# Antibody mutations at the Phe19 surface of ribonuclease P protein component 1

The antibody Fv covered a mixed surface on ribonuclease P protein component 1 from Saccharolobus solfataricus: a hydrophobic helical patch, an aspartate in the adjoining loop, and strands and loops bearing aromatic and basic side chains. The structures and the effect of every mutation were predicted by computer, not measured.

Target sequence: MILDYINSRIKILWYTDPFLISREGVIVLETEKTFLIKLEEKNKFIRIFKAHGIFEITFKGKSFIIAGYKLVRKPWKRI

Starting design: VH: QVQLVQSGAEVKKPGASVKVSCKASGYDFEYYSMHWVRQAPGQGLEWMGYIDFFEGEIKYNEKFKGKATMTSDTSASTAYMELSSLRSDDTAVYYCARNHETLNDLQYWGQGTTVTVSS VL: DIVMTQSPSTLSASVGDRVTITCKASQSVYTDLAWYQQKPGKAPKLLISDADYLMSGVPSRFSGSGSGTEFTLTISSLQPDDFATYFCQQIDSSPLTFGQGTKLEIK

The two are predicted to dock like this:
Amino acid sequence: MILDYINSRIKILWYTDPFLISREGVIVLETEKTFLIKLEEKNKFIRIFKAHGIFEITFKGKSFIIAGYKLVRKPWKRI
Amino acid sequence: QVQLVQSGAEVKKPGASVKVSCKASGYDFEYYSMHWVRQAPGQGLEWMGYIDFFEGEIKYNEKFKGKATMTSDTSASTAYMELSSLRSDDTAVYYCARNHETLNDLQYWGQGTTVTVSS
Amino acid sequence: DIVMTQSPSTLSASVGDRVTITCKASQSVYTDLAWYQQKPGKAPKLLISDADYLMSGVPSRFSGSGSGTEFTLTISSLQPDDFATYFCQQIDSSPLTFGQGTKLEIK
């Protein structure tokens, strides 16, 4: 399944860097291992590693909590 | 717990080279950058450059291009900095330092390696 | 290169004083500014990240403020452990330059 989380709201529930814990923002870009987010409170763009945190993502009005390592996409998969 | 352990003090003659090592432990080496900072005796701090393992980028302060060479051995979680053509004004303490992940400020520092260049 | 200018270069103060150290950037660095404390013979210690974020384990008497070109580090009630040299560093663009330092001495 291919998911595009660009423009989704994200809340960082836990992260390896405590600077980010409880911060919220909008996902502006996504790579295999990262999100680029615009932090709401700091008005700053930061890169975060999916594998390093637990996130609440609001996508098309629906929210879910996910450990970010589960969002890491492999380079490719053959089906 | 994050640790950066640097190689021991070095005394060199002008014209020689020196290679300082910085062994990292307690974190996943590939998600961070390693910076090098020098401090001449009684002086302030000078940023020399970094090596970023996630993006593979190496960036030098222009002042140290040709003088310093930064390398690493990712399998050994070790960063290196080599200084060539040493002069007496290269006498300083050299630190390795790791960024705190989200930002490029320097959260963890090695103990410093004193390099003394004298005739 | 972005020049970081600290003032004052040396500051004499007494225990209990409120101390303010200023760092000025030659161009905007937004909030990409860090503060460090260094004691003789020791590596620097990161106190403040992103202009105003207090690092874990740093006493709450330390605070940072500012954005753009002017930044301050404040110690609300100076303690004996706070006598050290303080550096700012911009992390907006390479080279990631430090200020020249402010030595805080006991009066």
């Amino acid at each position: 399944m291919i998911l595009d989380y660009i423009n989704s709201r994200i809340k960082i529930l836990w992260y390896t860097d405590p600077f980010l814990i409880s911060r919220e923002g909008v996902i502006v870009l996504e790579t295999e291992k990262t999100f680029l987010i615009k932090l709401e409170e700091k008005n700053k763009f930061i890169r975060i590693f999916k594998a390093h945190g637990i996130f609440e993502i609001t996508f098309k009005g629906k929210s879910f909590i996910i450990a970010g390592y589960k969002l890491v996409r492999k380079p490719w998969k053959r089906i | 717990q994050v640790q950066l352990v640097q190689s021991g003090a070095e005394v060199k003659k002008p014209g020689a080279s020196v290679k300082v090592s910085c062994k990292a432990s307690g974190y996943d080496f590939e998600y961070y950058s390693m910076h090098w900072v020098r401090q001449a005796p009684g002086q302030g701090l000078e940023w020399m450059g970094y090596i970023d393992f996630f993006e593979g980028e190496i960036k030098y302060n222009e002042k140290f291009k040709g003088k310093a060479t930064m390398t690493s051995d990712t399998s050994a979680s070790t960063a290196y900095m080599e200084l060539s053509s040493l002069r007496s004004d290269d006498t300083a303490v050299y630190y390795c330092a790791r960024n705190h992940e989200t930002l490029n400020d320097l959260q963890y520092w090695g103990q410093g390696t004193t390099v003394t260049v004298s005739s | 290169d972005i020049v970081m200018t600290q003032s004052p270069s040396t500051l004499s103060a007494s225990v209990g004083d409120r101390v303010t150290i200023t760092c000025k950037a030659s161009q905007s660095v937004y909030t990409d500014l860090a503060w460090y404390q260094q004691k003789p013979g020791k590596a620097p210690k990161l106190l403040i990240s992103d202009a105003d974020y207090l690092m874990s384990g740093v006493p709450s008497r330390f605070s940072g403020s500012g954005s753009g070109t002017e930044f301050t580090l404040t110690i609300s009630s100076l303690q004996p452990d706070d006598f050290a040299t303080y550096f700012c560093q911009q992390i907006d663009s390479s080279p990631l330059t430090f200020g020249q330092g402010t030595k805080l001495e006991i009066k």

Numbering runs sequentially along each chain. In the starting design, CDR-H3 lay over target Tyr15, Asp17, Phe19 and Leu20, while heavy-chain Tyr31 and Phe54 met target Phe49. Light-chain Asp32, Asp50 and Asp52 faced target Lys42 and Lys44.

## Light-chain D32Q + D52Y

The light-chain D32Q + D52Y mutant scored far below the starting design. Asp32 in CDR-L1 had formed a salt bridge with target Lys44, and Asp52 in CDR-L2 another with target Lys42. Both replacements were neutral, so lost charge pairing was a likely cause, although the mutant could not be placed reliably on the target.

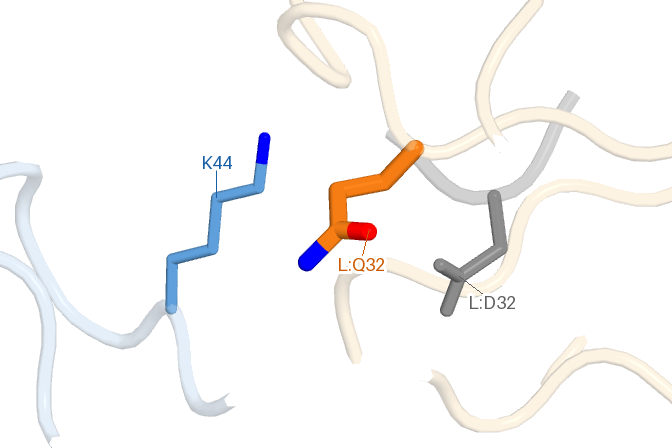
Light-chain D32Q beside target Lys44, with the old side chain in gray, the new one in orange and the target in blue. Only one of the repeated predictions is pictured each time, with dashes for its possible hydrogen bonds; some don't hold up in repeat predictions, and the text doesn't count them.

## Heavy-chain T102H

Heavy-chain T102H scored far below the starting design. Thr102 in CDR-H3 had hydrogen-bonded to target Asp17 through both backbone and side chain, and rested against target Phe19, Leu20 and Ile46. The histidine's contacts were uncertain, but its ring may have been too bulky for this closely surrounded position.

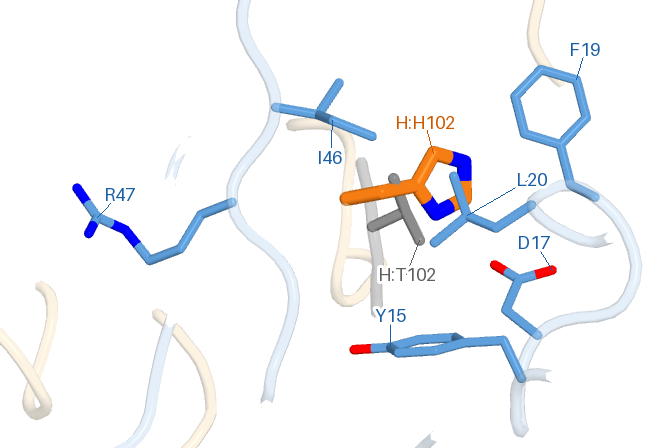
Heavy-chain T102H among target Tyr15, Asp17, Phe19, Leu20, Ile46 and Arg47.

## Heavy-chain H100K + light-chain D52W

Combining heavy-chain H100K with light-chain D52W gave a mutant that scored far below the start. His100 in CDR-H3 had lain against target Asp17 and hydrogen-bonded to it, while light-chain Asp52 had paired with target Lys42. Tryptophan could not preserve that salt bridge, but without a dependable model or separate tests, neither mutation could be blamed alone.

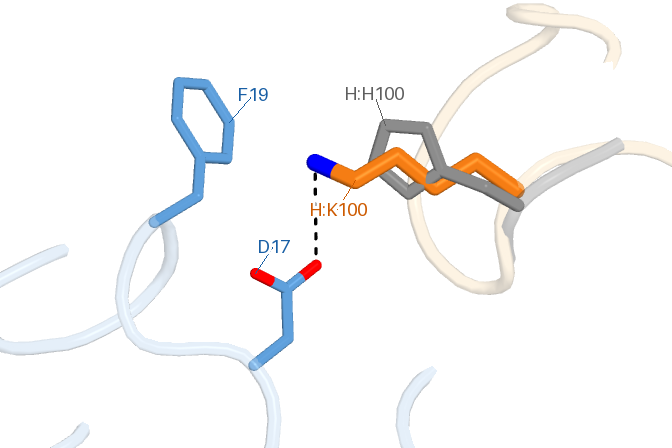
Heavy-chain H100K near target Asp17 and Phe19, with the old binder laid onto the new pose.

## Heavy-chain H100R + T102S

Heavy-chain H100R + T102S scored about level with the starting design and was not kept. Arg100 replaced histidine's hydrogen bond to target Asp17 with a salt bridge and also reached target Phe19. Ser102 hydrogen-bonded to the backbone of target Arg47, but gave up threonine's bonds to Asp17 and its hydrophobic contacts. Elsewhere, light-chain Asp50 lost its salt bridge to target Lys44. Gains and losses may have cancelled.

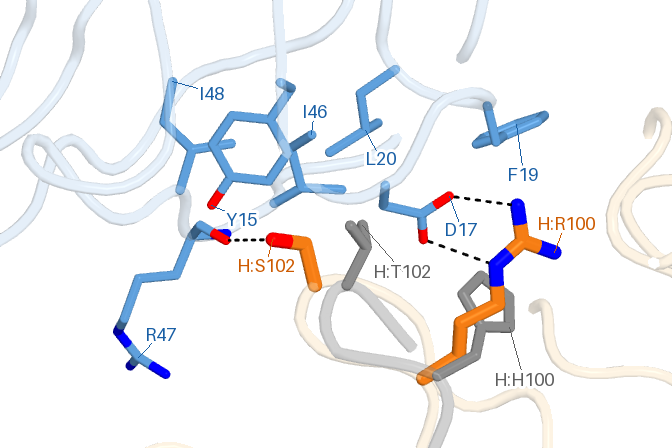
Heavy-chain H100R + T102S with nearby target residues including Asp17, Phe19, Leu20 and Arg47.

## Heavy-chain F54E

With heavy-chain F54E, the design scored below the start. The Phe54 ring in CDR-H2 had packed against target Lys33, Thr34, Arg47 and Phe49. No trustworthy arrangement emerged for the glutamate, but the result suggested that a negative charge could not substitute for broad aromatic packing, even beside basic residues.

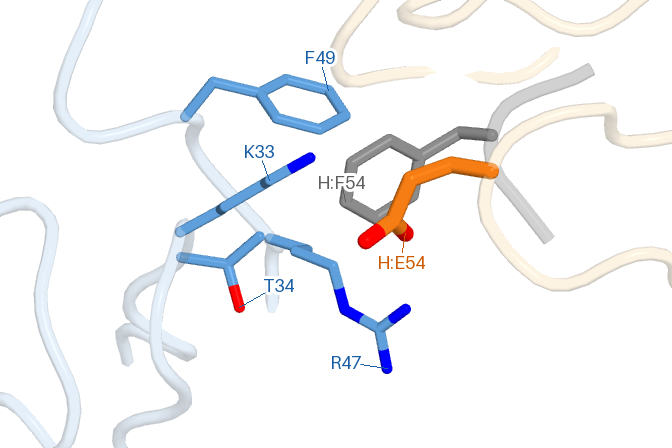
Heavy-chain F54E beside target Lys33, Thr34, Arg47 and Phe49.

## Heavy-chain H100K + light-chain T31D

The mutant carrying heavy-chain H100K + light-chain T31D scored below the starting design. Lys100 formed a salt bridge with target Asp17 in place of a hydrogen bond. Light-chain Asp31 paired with target Lys42, where threonine had only grazed target Lys44. However, heavy-chain Phe54 lost contact with target Lys33 and Thr34, and heavy-chain Thr102 lost its backbone bond to Asp17. These losses may have outweighed the added charge pairs.

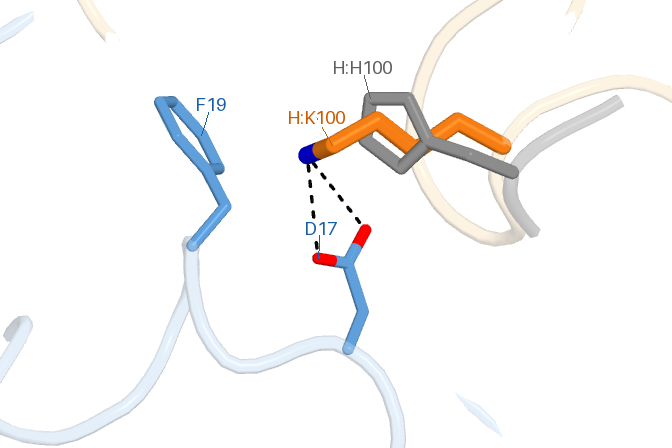
Heavy-chain H100K next to target Asp17 and Phe19.

## Light-chain D32Q

On its own, light-chain D32Q scored far below the start. Glutamine can hydrogen-bond but lacks the charge with which Asp32 had engaged target Lys44. The complex was too uncertain to read new contacts from, yet this mutation alone sufficed for a large drop, pointing to the salt bridge as important.

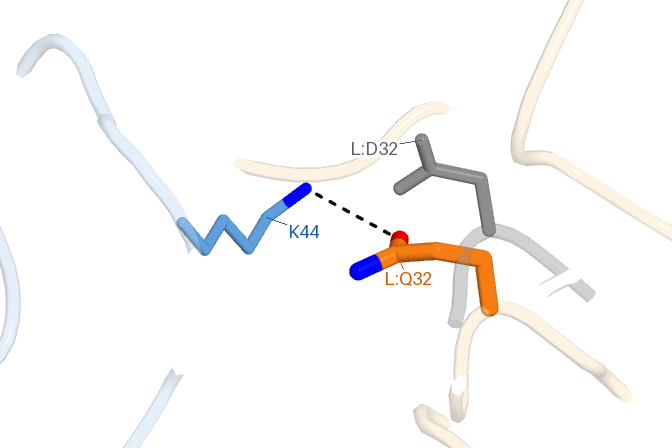
Light-chain D32Q facing target Lys44.

## Heavy-chain Y32T + F54R

Heavy-chain Y32T + F54R probably scored below the starting design. Tyr32 in CDR-H1 had only brushed target His52, and threonine made no lasting contact. Arg54 retained just a glancing contact with target Phe49, and neighbouring heavy-chain Glu55 lost its salt bridge to target Arg47. Heavy-chain Glu101 also parted from target Tyr15. Arginine plausibly suited the basic surroundings poorly, though its effect was not isolated.

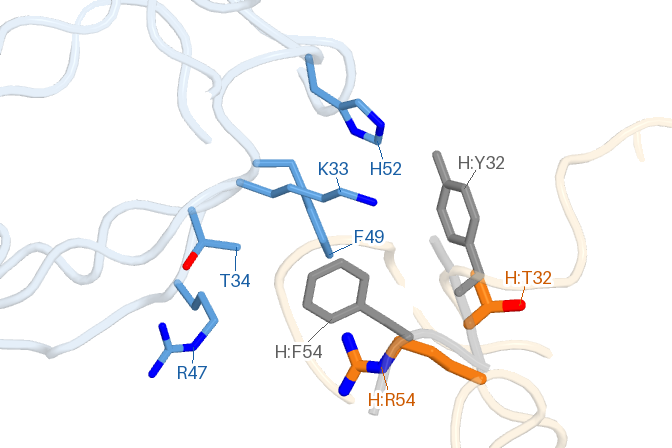
Heavy-chain Y32T + F54R with target Lys33, Thr34, Arg47, Phe49 and His52.

## Heavy-chain Y31T + light-chain D50M

Together, heavy-chain Y31T + light-chain D50M scored far below the start. Tyr31 in CDR-H1 had leaned on target Phe49 and His52. Asp50 in CDR-L2 had touched target Phe19 and formed salt bridges with both target Lys42 and Lys44. The mutant had no reliable placement, and losing either the ring or the charge could have been responsible.

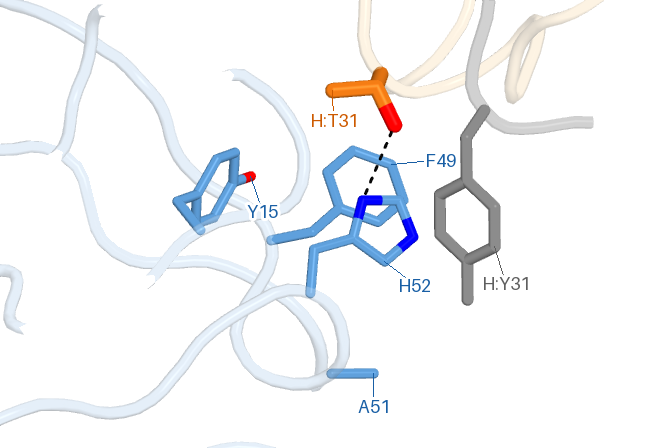
Heavy-chain Y31T near target Tyr15, Phe49, Ala51 and His52.

## Heavy-chain Y31F + E101L

The heavy-chain Y31F + E101L mutant scored below the starting design, though with some doubt. Phe31 preserved tyrosine's contacts with target Phe49 and His52. Leu101 in CDR-H3 settled against target Asp17, Phe49 and His52, but could not make glutamate's hydrogen bonds to target Tyr15, Thr16 and His52. This hinted that position 101 needed a polar tip.

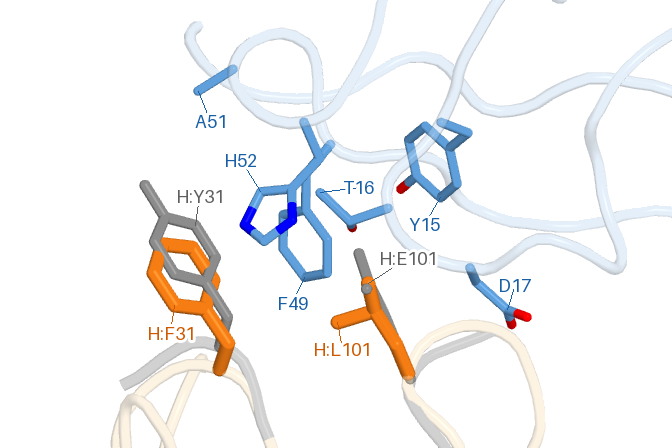
Heavy-chain Y31F + E101L with target residues including Tyr15, Thr16, Phe49 and His52.

## Light-chain D32I

Light-chain D32I scored far below the starting design, which remained the best design so far. Isoleucine removed the charged partner of target Lys44, and its own contacts could not be established. Since both a polar and a hydrophobic replacement fared badly, the missing negative charge was the simplest explanation.

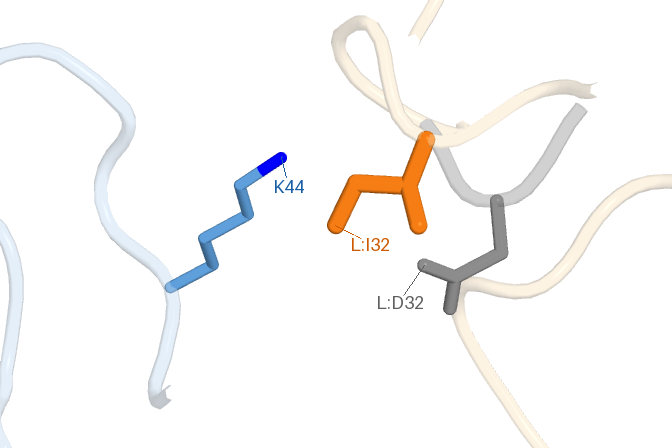
Light-chain D32I beside target Lys44.

## Light-chain Y53M

The single mutation Y53M in the light chain scored far below the start. Tyr53 in CDR-L2 had rested on target Phe19 in the helical patch. Methionine is hydrophobic but flexible, and may have been a poor substitute for a flat ring meeting another ring. The predicted complex was too uncertain to confirm this.

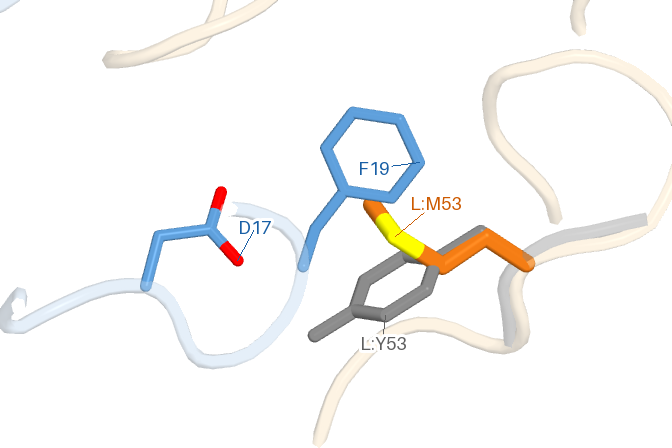
Light-chain Y53M near target Asp17 and Phe19, with the old binder superimposed on the new pose.

## Heavy-chain H100R + E101Q

Heavy-chain H100R + E101Q scored above the starting design and became the best design so far. Arg100 exchanged histidine's hydrogen bond for a salt bridge with target Asp17 and touched target Phe19. Gln101 kept the hydrogen bonds to target Tyr15 and His52, lost the one to Thr16, and packed against target Phe49 instead of Tyr15. Heavy-chain Thr102 lost its backbone bond to Asp17.

Both mutations made the loop more positive near the target aspartate, which may have helped. Neither was tested alone, and H100R had brought no gain alongside T102S, so the credit belonged to the pair.

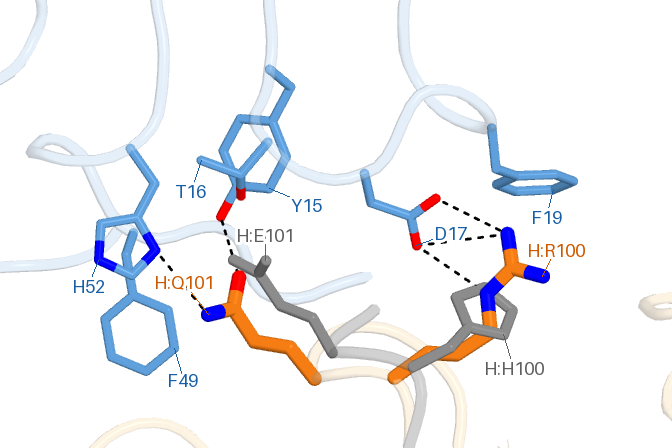
Heavy-chain H100R + E101Q among target Tyr15, Thr16, Dummy.

## Heavy-chain T102V

Added to H100R + E101Q, heavy-chain T102V scored above the best design so far and was carried forward. In this background, Thr102 had hydrogen-bonded to target Asp17 and touched target Leu20. Valine, with a methyl in place of the hydroxyl, gave up that bond and packed against target Tyr15, Asp17 and Leu20. Together with the histidine and serine mutants, this suggested that a compact, branched shape mattered more here than hydrogen bonding.

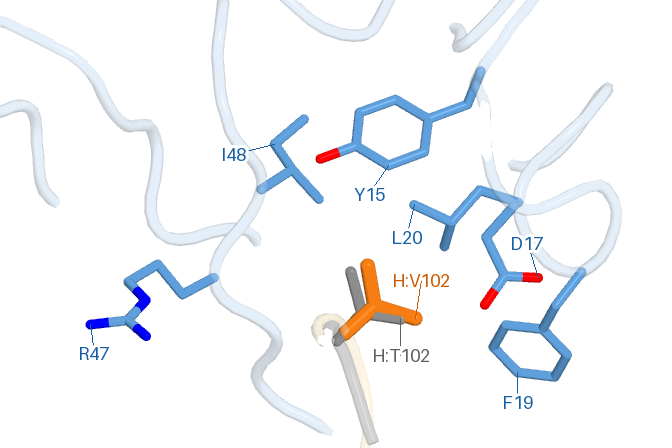
Heavy-chain T102V with target residues including Tyr15, Asp17, Phe19 and Leu20.

## Heavy-chain L106V

The heavy-chain L106V mutant scored above the best design so far, and the mutation joined H100R + E101Q + T102V. Neither leucine nor valine at this CDR-H3 position made a consistent contact with the target, so the contacts did not explain the gain. An indirect effect on loop shape was possible.

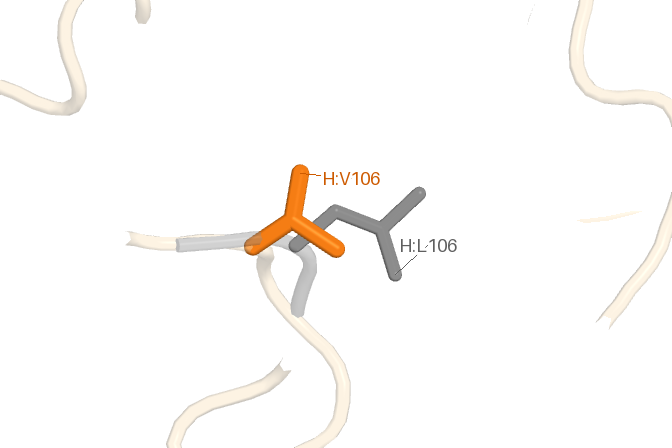
Heavy-chain L106V, with no target residue close enough to be drawn.

## Heavy-chain R100N + light-chain Y53I

With heavy-chain R100N + light-chain Y53I, the mutant scored far below the best design so far. Arg100 had paired with target Asp17, while Tyr53 had both packed against target Phe19 and hydrogen-bonded to its backbone. Asparagine lacked the charge, and isoleucine the ring and hydroxyl. No dependable pose resulted. The drop was consistent with Y53M, but could not be divided between the mutations.

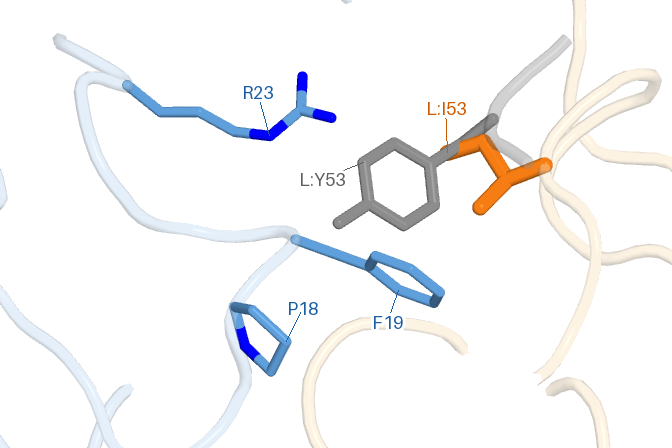
Light-chain Y53I beside target Pro18, Phe19 and Arg23.

## Heavy-chain E55D

Heavy-chain E55D scored on a par with the best design so far and was not adopted. The shorter acid in CDR-H2 kept glutamate's salt bridge to target Arg47, and heavy-chain Phe54 gained a contact with that arginine. Either side-chain length appeared adequate.

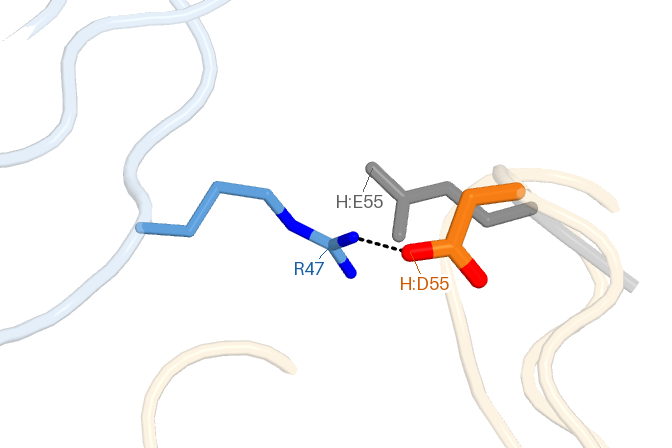
Heavy-chain E55D facing target Arg47.

## Heavy-chain E55D + light-chain S94T

The combination of heavy-chain E55D + light-chain S94T scored about the same as the best design so far and was set aside. Asp55 again preserved the salt bridge to target Arg47. Position 94 in CDR-L3 had no persistent target contact as serine or threonine, consistent with the unchanged outcome.

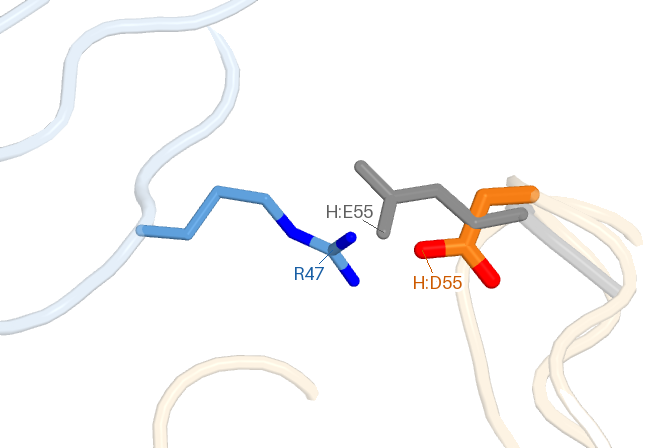
Heavy-chain E55D beside target Arg47.

## Heavy-chain H100R + E101Q + T102V + L106V

The best design overall carried heavy-chain H100R + E101Q + T102V + L106V with an unchanged light chain. It scored far above the starting design, and its interface was predicted with moderate confidence.

Final design: VH: QVQLVQSGAEVKKPGASVKVSCKASGYDFEYYSMHWVRQAPGQGLEWMGYIDFFEGEIKYNEKFKGKATMTSDTSASTAYMELSSLRSDDTAVYYCARNRQVLNDVQYWGQGTTVTVSS VL: DIVMTQSPSTLSASVGDRVTITCKASQSVYTDLAWYQQKPGKAPKLLISDADYLMSGVPSRFSGSGSGTEFTLTISSLQPDDFATYFCQQIDSSPLTFGQGTKLEIK

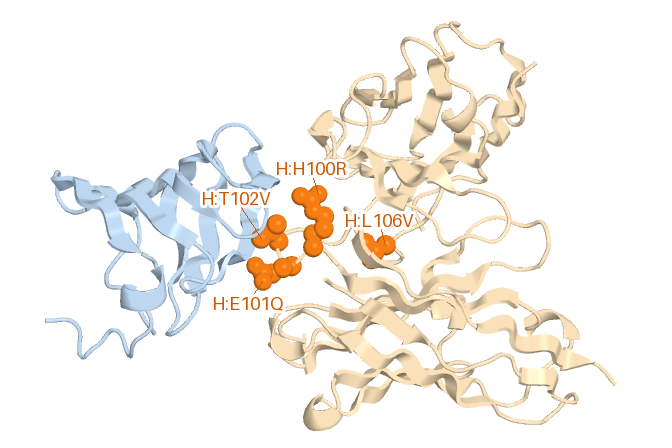
The whole final complex, with the target in pale blue, the binder in pale orange and the side chains that differ from the start as orange spheres.

## What the predictions favored

At the centre of the site, the predictions favored heavy-chain Arg100 against target Asp17, together with a neutral hydrogen-bonding Gln101 toward target Tyr15 and His52. Heavy-chain position 102 did best with a compact hydrophobic valine beside target Leu20. Valine was also preferred at heavy-chain 106, for reasons the contacts did not reveal.

Around this centre, they favored keeping aromatic rings: light-chain Tyr53 on target Phe19, which heavy-chain Leu103 also covered, and heavy-chain Phe54 and, less certainly, Tyr31 on target Phe49. The target's basic residues were met by acids. Light-chain Asp32, Asp50 and Asp52 engaged target Lys42 and Lys44, with the clearest evidence for Asp32. Heavy-chain Asp52 and Glu55 paired with target Arg47, and aspartate served equally at position 55.

The predictions argued against neutralizing the light-chain aspartates, removing the light-chain Tyr53 ring, putting a charge at heavy-chain 54 or a bulky residue at heavy-chain 102, and probably against a purely hydrophobic heavy-chain 101. Extra salt bridges were no guarantee of better predicted binding when existing packing and hydrogen bonds were lost.